User: I have two chains to compare. The target is an antibiotic biosynthesis monooxygenase from Actinomycetes: MYVCVNRIRVIGSTEEYERVYREGSDFMATLPGHVRHKLLRSQREPAVYFSVAEWTDAESYRRMCEVPKVREIFDQVSDIIELENHECLIAYQGE
The binder is a nanobody, and this is its starting sequence: QVQLVESGGGLVQPGRSLRLSCAASGYTISRGKAAWYRQAPGKQRELVASILRSGSTNYADSVKGRFTISRDNGKNTVYLQMNSLKPEDTAVYYCNVFISIYWGQGTQVTVSS

A model of the two together, with the target as the first chain:
């Protein structure tokens, strides 16, 4: 299981960011190796989000990043977000 | 297959200038934000400069007035002009595109007498 965690600070319209994320998420869900994802609104920091996306392996994640339509969708918001990307393996999973 | 190749680093004396280049293939740099980051030994990678799709630029406080980010869409290349270099600017410099997913291999800049 390969987990991508992003911290996203939106410096433009949060409504536009959420719309584009949903578009990108719906498309990514059709790709091989997608498991699940969530977009989380920070309750501590205004206009900050966390995304948590699970992929079966690092290769399926990297193939997704190379898909032109994925890039096309997220390029729509590149000017209004600052993103910190963390590619992770699960160290512990409870329950 | 996005590839980013940084060049232009080297060893220079304080007060001198360098120009870094980041040539992209497999991604059109005008489609989104591009940025330069740096990482000094024992420190976290930090943003140095960014250029937005709109063309607007942003700089770390430590480099404002000394560094300039630009891009040449015809050459699909992002530049970092670094003037008045200080020993504190010593780091590996990385360029990055597509919402921080694609990174170059880095180019070493060393500022020392």
């Amino acid at each position: 299981m390969y987990v991508c965690v992003n911290r996203i600070r939106v410096i433009g319209s949060t409504e536009e960011y959420e719309r584009v994320y949903r578009e990108g998420s719906d498309f990514m869900a059709t790709l091989p190796g997608h498991v699940r994802h969530k977009l989380l609104r920070s309750q501590r920091e205004p206009a900050v989000y966390f995304s948590v996306a699970e992929w079966t392996d690092a290769e399926s994640y990297r193939r997704m990043c190379e898909v032109p339509k994925v890039r096309e969708i997220f390029d729509q918001v590149s000017d209004i977000i600052e993103l910190e990307n963390h590619e992770c393996l699960i160290a512990y999973q409870g329950e | 297959q996005v590839q980013l190749v940084e060049s232009g680093g080297g060893l220079v004396q304080p007060g001198r200038s360098l120009r870094l280049s980041c040539a992209a293939s497999g991604y059109t740099i005008s489609r989104g934000k591009a940025a330069w980051y740096r990482q000094a030994p024992g420190k976290q990678r930090e943003l140095v400069a960014s250029i937005l799709r709109s063309g607007s630029t942003n700089y770390a406080d430590s480099v404002k007035g000394r560094f300039t980010i630009s891009r040449d869409n015809g050459k699909n290349t992002v530049y970092l002009q670094m003037n008045s270099l200080k020993p504190e600017d010593t780091a590996v410099y990385y360029c990055n595109v597509f919402i921080s997913i694609y990174w170059g291999q880095g180019t070493q800049v060393t500022v020392s007498s």
Where on the target does it sit, and how solid is that?

Model: The site combines helical residues (Y61, C65, E66, V70, R71, F74, D75, Q76, S78 and D79) with a strand stretch (I81, E82, L83 and N85). It therefore mixes greasy patches, acidic side chains and one arginine. The starting design has no dependable modelled placement there. Everything here, structures and outcomes alike, is computed; nothing has been measured.

User: Take R31I in CDR1 with I101S in CDR3. Should I prioritize that pair when choosing which binders to make?

Model: No, deprioritize it; predicted binding falls, so the starting design remains the parent. R31I swaps a positive charge for a greasy side chain, and I101S does roughly the reverse, greasy to small and polar. Neither version is placed reliably, so the contacts can't say why.

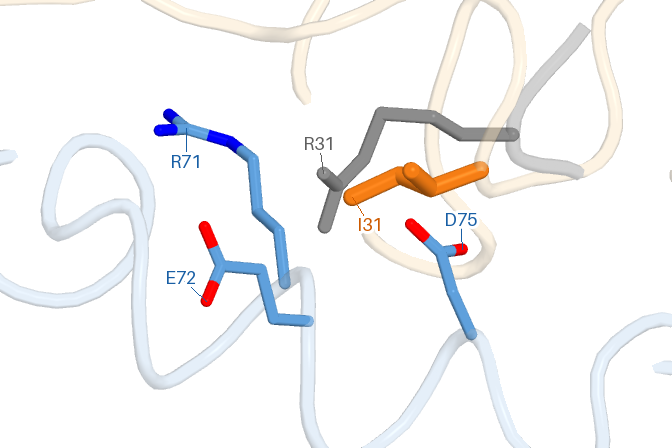
R31I close-up, with the old side chain in gray, the new one in orange and target residues R71, E72 and D75 in blue. Throughout, dashed lines are the polar contacts of just the one model drawn; a bond that most other predictions lack is treated as absent in the text.

User: Next, three CDR1 mutations on the same parent: G26Q, Y27F and G32F. Summarise the binding consequence for the target.

Model: Reduced binding, by prediction, and the parent stands. Two glycines gain bulk, while Y27F removes only a hydroxyl. With no trustworthy placement before or after, the cause stays open, and no single mutation can be blamed.

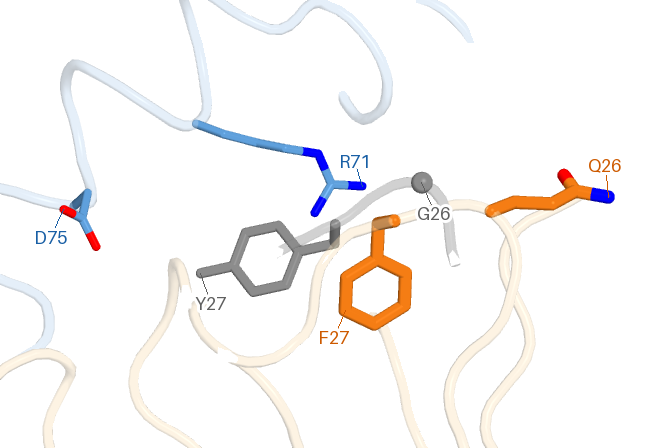
Close-up of Y27F and G26Q, with target residues R71 and D75.

User: Now R31S in CDR1, S56G in CDR2 and Y102F in CDR3. In terms of binding, is this variant an improvement or a regression over the running best?

Model: A large improvement, as predicted, and it becomes the new parent. The model now settles on a placement: S31 hydrogen-bonds to D75, and F102 packs against C65 and R71. G56 makes no lasting contact. Losing the tyrosine hydroxyl may suit the greasy side of C65, but the three mutations came together, so their shares are unknown.

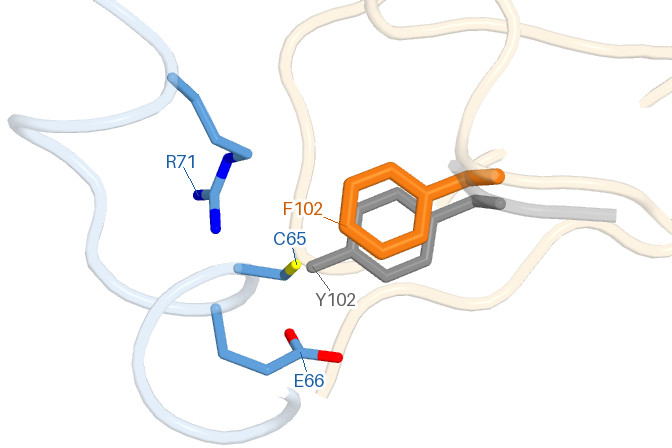
Close-up of Y102F, with target residues C65, E66 and R71.

User: On that new parent, should I prioritize G32R in CDR1 plus F98L in CDR3?

Model: No, leave it out; binding is predicted to fall sharply, and the parent is kept. G32 only grazes D75 and S78, but F98 packs against V70, R71, F74 and D75. In the variant the placement is lost. Leucine is greasy but has no aromatic ring, which may matter beside F74, though G32R could share the blame.

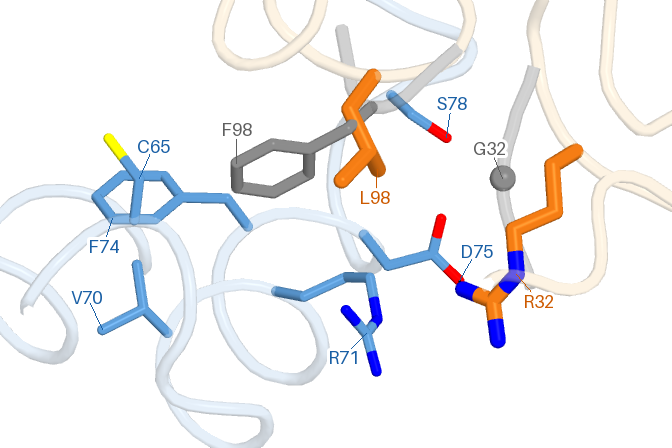
Close-up of F98L and G32R, with target residues C65, V70, R71, F74, D75 and S78.

User: What about Y27R and K33P, both in CDR1? Summarise the binding consequence.

Model: Strongly reduced binding is expected, and the parent stays. Y27 packs on R71 and D75 and hydrogen-bonds to D75. K33 packs on S78, its backbone hydrogen-bonds to S78, and its side chain reaches the backbones of S78 and I81. No reliable placement survives. Arginine at 27 probably meets like charge at R71, while proline has no polar side chain to replace lysine's.

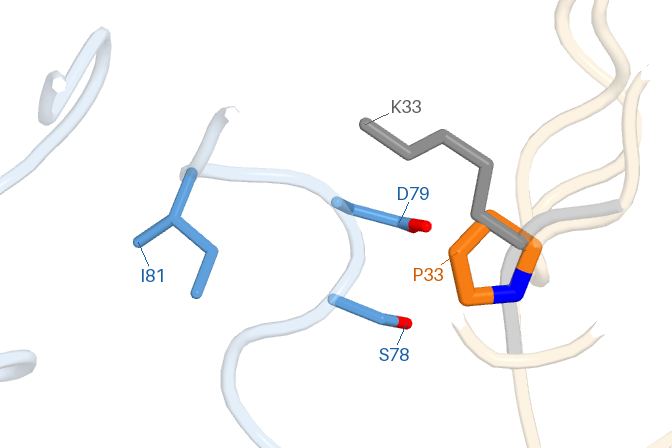
Close-up of K33P, laid onto the earlier design's pose, with target residues S78, D79 and I81.

User: Then I99L and S100G, neighbours in CDR3. Improvement or regression against the parent?

Model: An improvement in the predictions, and the pair is carried forward. L99 packs on S78, I81 and L83 just as I99 does, and G100 gives up only a faint touch on L83. I101, itself unchanged, now also packs on N85. These contacts barely differ, so they explain little of the gain.

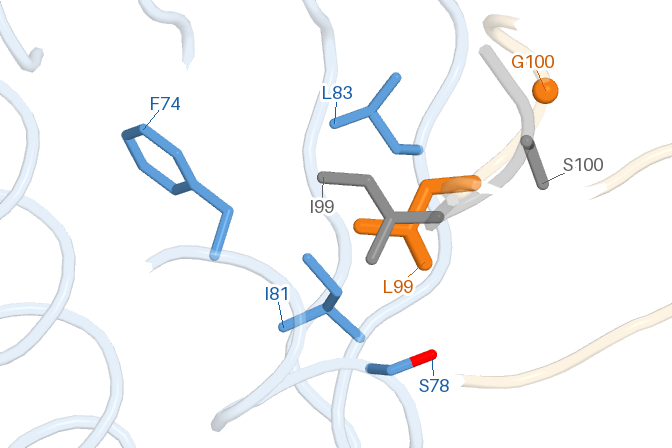
Close-up of I99L and S100G, with target residues F74, S78, I81 and L83.

User: With those in the parent, should I prioritize S31R together with F102Y?

Model: No, rank it low; predicted binding drops a long way, and the parent is unchanged. R31 rests against D75 but loses the serine's hydrogen bond. Y102 gives up F102's packing on C65, E66 and R71 for a hydrogen bond to the backbone of C65, and V2 in the framework loses E66. The added hydroxyl probably fits this greasy contact poorly.

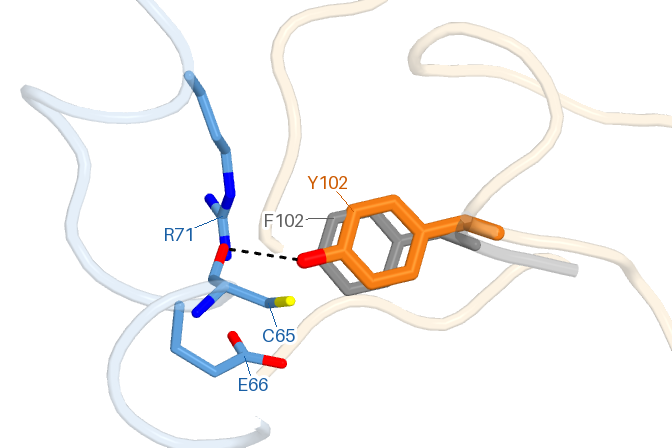
Close-up of F102Y, with target residues C65, E66 and R71.

User: Summarise the binding consequence of F98L with I101V, both in CDR3.

Model: Much weaker binding is predicted, so the parent holds. F98 packs on R71, F74 and D75, and I101 on C65 and N85; the variant has no dependable placement. Both replacements are greasy but smaller, so lost contact area is a likely cause. F98L has now failed with two different partners, though never alone.

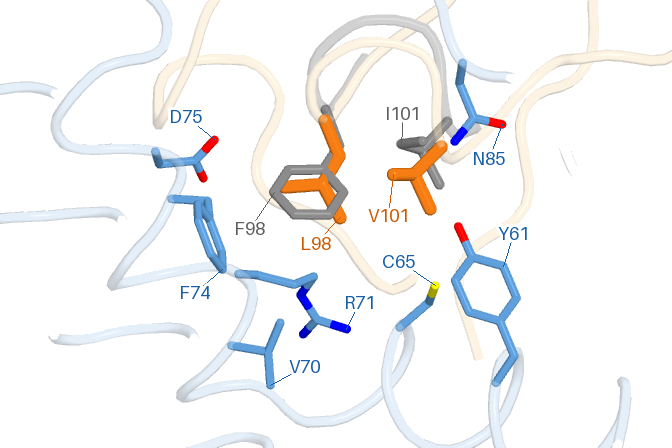
Close-up of F98L and I101V, with target residues Y61, C65, V70, R71, F74, D75 and N85.

User: S31K and K33R in CDR1: an improvement or a regression over the running best?

Model: A regression, according to the model, though not a collapse; the parent stays. K31 only brushes D75, where S31 hydrogen-bonds to it. R33 still packs on S78 and reaches the backbones of S78 and I81, but its own backbone loses its bond to S78. Positive charge near D75 is apparently not enough by itself.

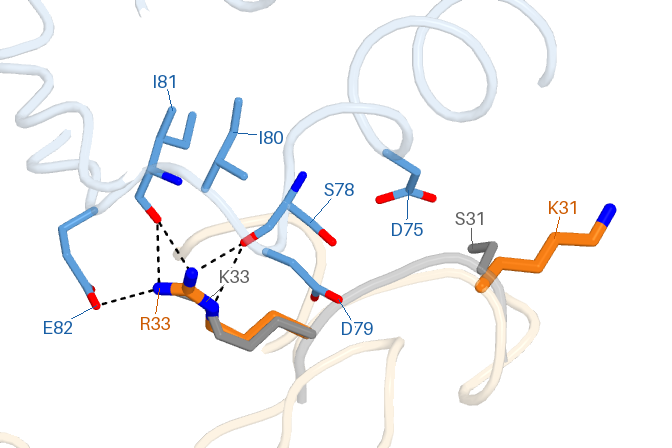
Close-up of K33R and S31K, with target residues D75, S78, D79, I80, I81 and E82.

User: Should I prioritize Y27K, L52I and F102Y, one mutation in each CDR?

Model: No, pass over it; a large loss of binding is predicted, and the parent remains. At stake are Y27's contacts with R71 and D75, L52's packing on D79, and F102's packing on C65, E66 and R71. None is reliably placed afterwards. Lysine near R71 likely brings repulsion, but the three effects can't be separated.

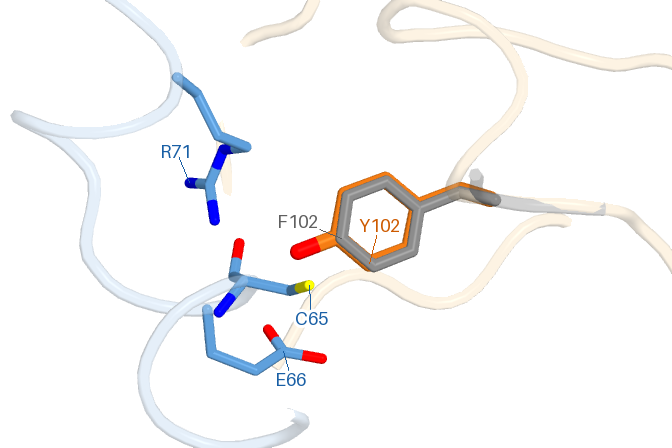
Close-up of F102Y, laid onto the earlier design's pose, with target residues C65, E66 and R71.

User: Y27Q, S31T and L52I, then. Summarise the binding consequence.

Model: Greatly reduced binding, in the model's view, with no change of parent. Y27 and S31 both hydrogen-bond to D75, and L52 packs on D79; the variant has no trustworthy placement. Glutamine is polar but lacks tyrosine's ring, a plausible loss beside R71. S31T and L52I are gentler changes whose effects stay hidden.

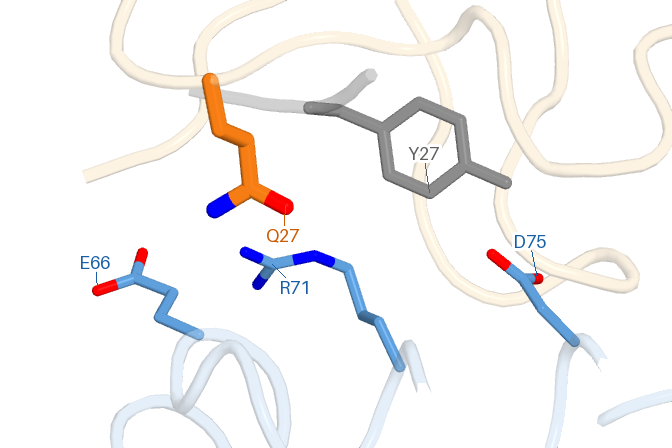
Close-up of Y27Q, with target residues E66, R71 and D75.

User: Is L52R with R53K in CDR2 and F98D in CDR3 an improvement or a regression?

Model: A severe regression, by prediction, so the parent is kept. R53 hydrogen-bonds to the backbone of D75, and its own backbone bonds to D79. L52 packs on D79, and F98 on R71, F74 and D75. All of this loses its reliable placement. F98D puts a charge where an aromatic ring met F74, a likely problem, but the CDR2 mutations may contribute.

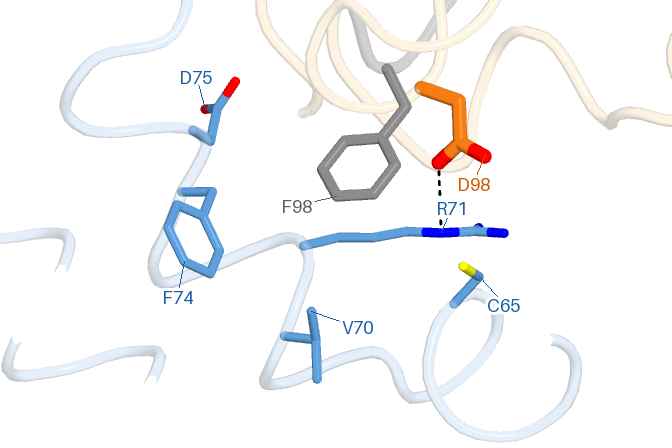
Close-up of F98D, with target residues C65, V70, R71, F74 and D75.

User: Should I prioritize G26A and I29V, two small changes in CDR1?

Model: Yes, prioritize it; binding is predicted to rise, and this becomes the parent. The backbone of residue 26 hydrogen-bonds to R71 before and after, and residue 29 has no lasting target contact either way. The contacts therefore don't account for the gain.

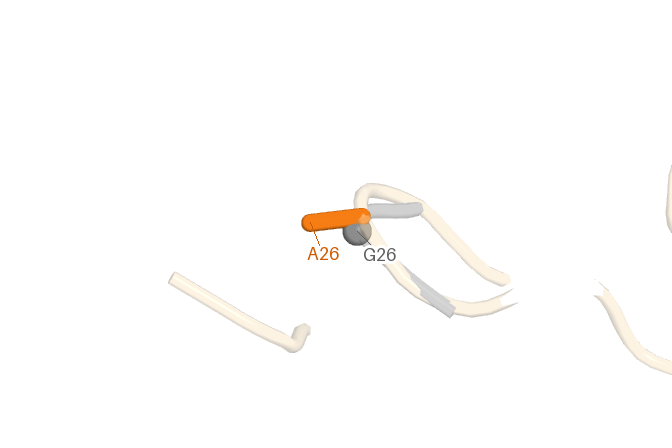
Close-up of G26A, with no target residue near enough to be drawn.

User: On this parent, summarise the binding consequence of G32H with F98Q.

Model: Binding is predicted to be far weaker, and the parent stands. G32 barely meets D75 and S78, while F98 packs on R71, F74 and D75; neither replacement is confidently placed. Glutamine is polar and has no ring, so it probably makes a poor partner for F74. G32H may add to the damage.

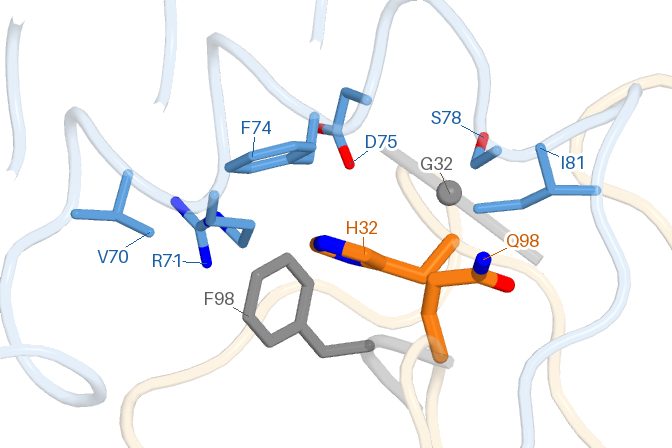
Close-up of F98Q and G32H, with target residues V70, R71, F74, D75, S78 and I81.

User: Y27R again, now with L99I. Improvement or regression?

Model: A large regression in the predictions; the parent is retained. R27 leaves R71 and D75 for P68, plausibly because like charges repel. I99 keeps S78, I81 and L83 and even adds F74. R53 gains packing on D75, but A26 loses its bond to R71, K33 its bond to the backbone of S78, and F98 its packing on F74.

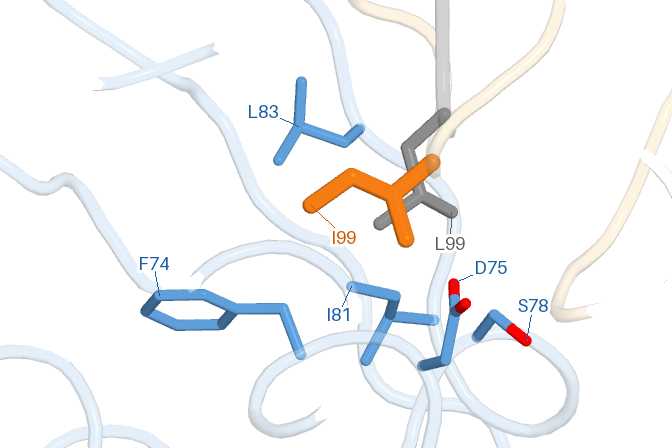
Close-up of L99I, with target residues F74, D75, S78, I81 and L83.

User: And L99N with F102W, both in CDR3: should I prioritize it?

Model: No, set it aside; predicted binding falls steeply, and the parent is unchanged. N99 hydrogen-bonds to S78 but keeps packing only on I81, so a polar side chain seems a poor trade near L83. W102 still packs on C65 and E66 but loses R71. V2 loses E66, and K33 loses its packing on S78 and its bond to that residue's backbone.

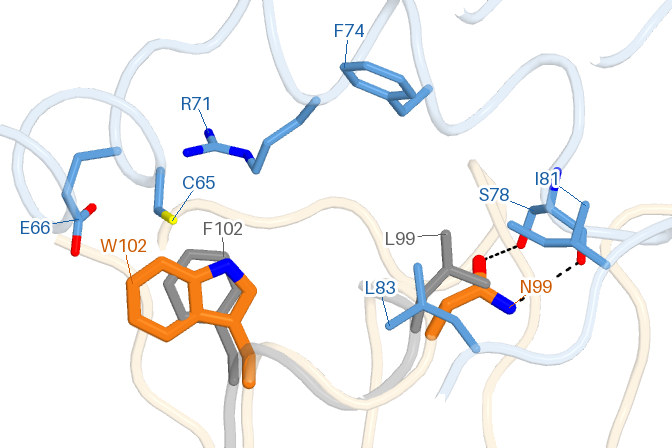
Close-up of L99N and F102W, with target residues C65, E66, R71, F74, S78, I81 and L83.

User: Which design comes out best overall?

Model: The variant that added G26A and I29V. It also carries R31S, S56G, I99L, S100G and Y102F, and is predicted to bind far better than the start, with moderate confidence in its interface. Its sequence: QVQLVESGGGLVQPGRSLRLSCAASAYTVSSGKAAWYRQAPGKQRELVASILRSGGTNYADSVKGRFTISRDNGKNTVYLQMNSLKPEDTAVYYCNVFLGIFWGQGTQVTVSS

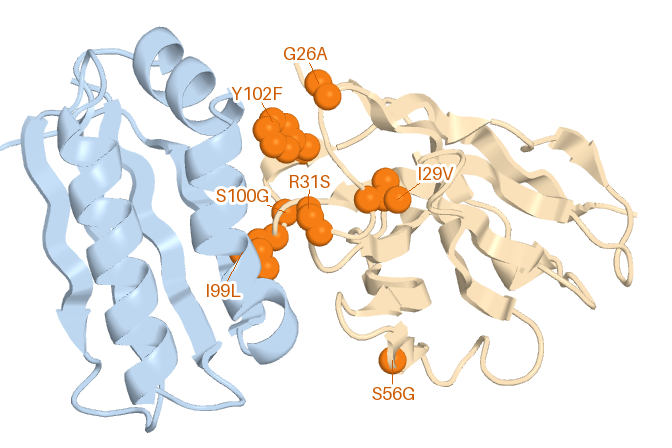
The whole final complex, target in pale blue and binder in pale orange, with side chains that differ from the start as orange spheres.

User: So what does this target want from a binder?

Model: The predictions favor an aromatic anchor at 98, against R71, F74 and D75; leucine, aspartate and glutamine all coincide with large losses. Position 102 favors phenylalanine on C65, E66 and R71, over tyrosine or tryptophan. Leucine at 99 suits S78, I81 and L83; asparagine looks poor, and the case against isoleucine is less clear. Isoleucine at 101 packs on C65 and N85, and shrinking it to valine is suspect.

In CDR1, tyrosine at 27 serves R71 and D75, so avoid arginine, lysine or glutamine there. A small hydroxyl at 31 reaches D75, where arginine and lysine do worse; threonine remains unresolved. Lysine at 33 holds S78 and I81, and glycine at 32 is safer than a bulky residue. In CDR2, keep leucine at 52 and arginine at 53, near D75 and D79.

Nearly all of these mutations were tried in company, so treat each preference as a lead, not a proven single effect.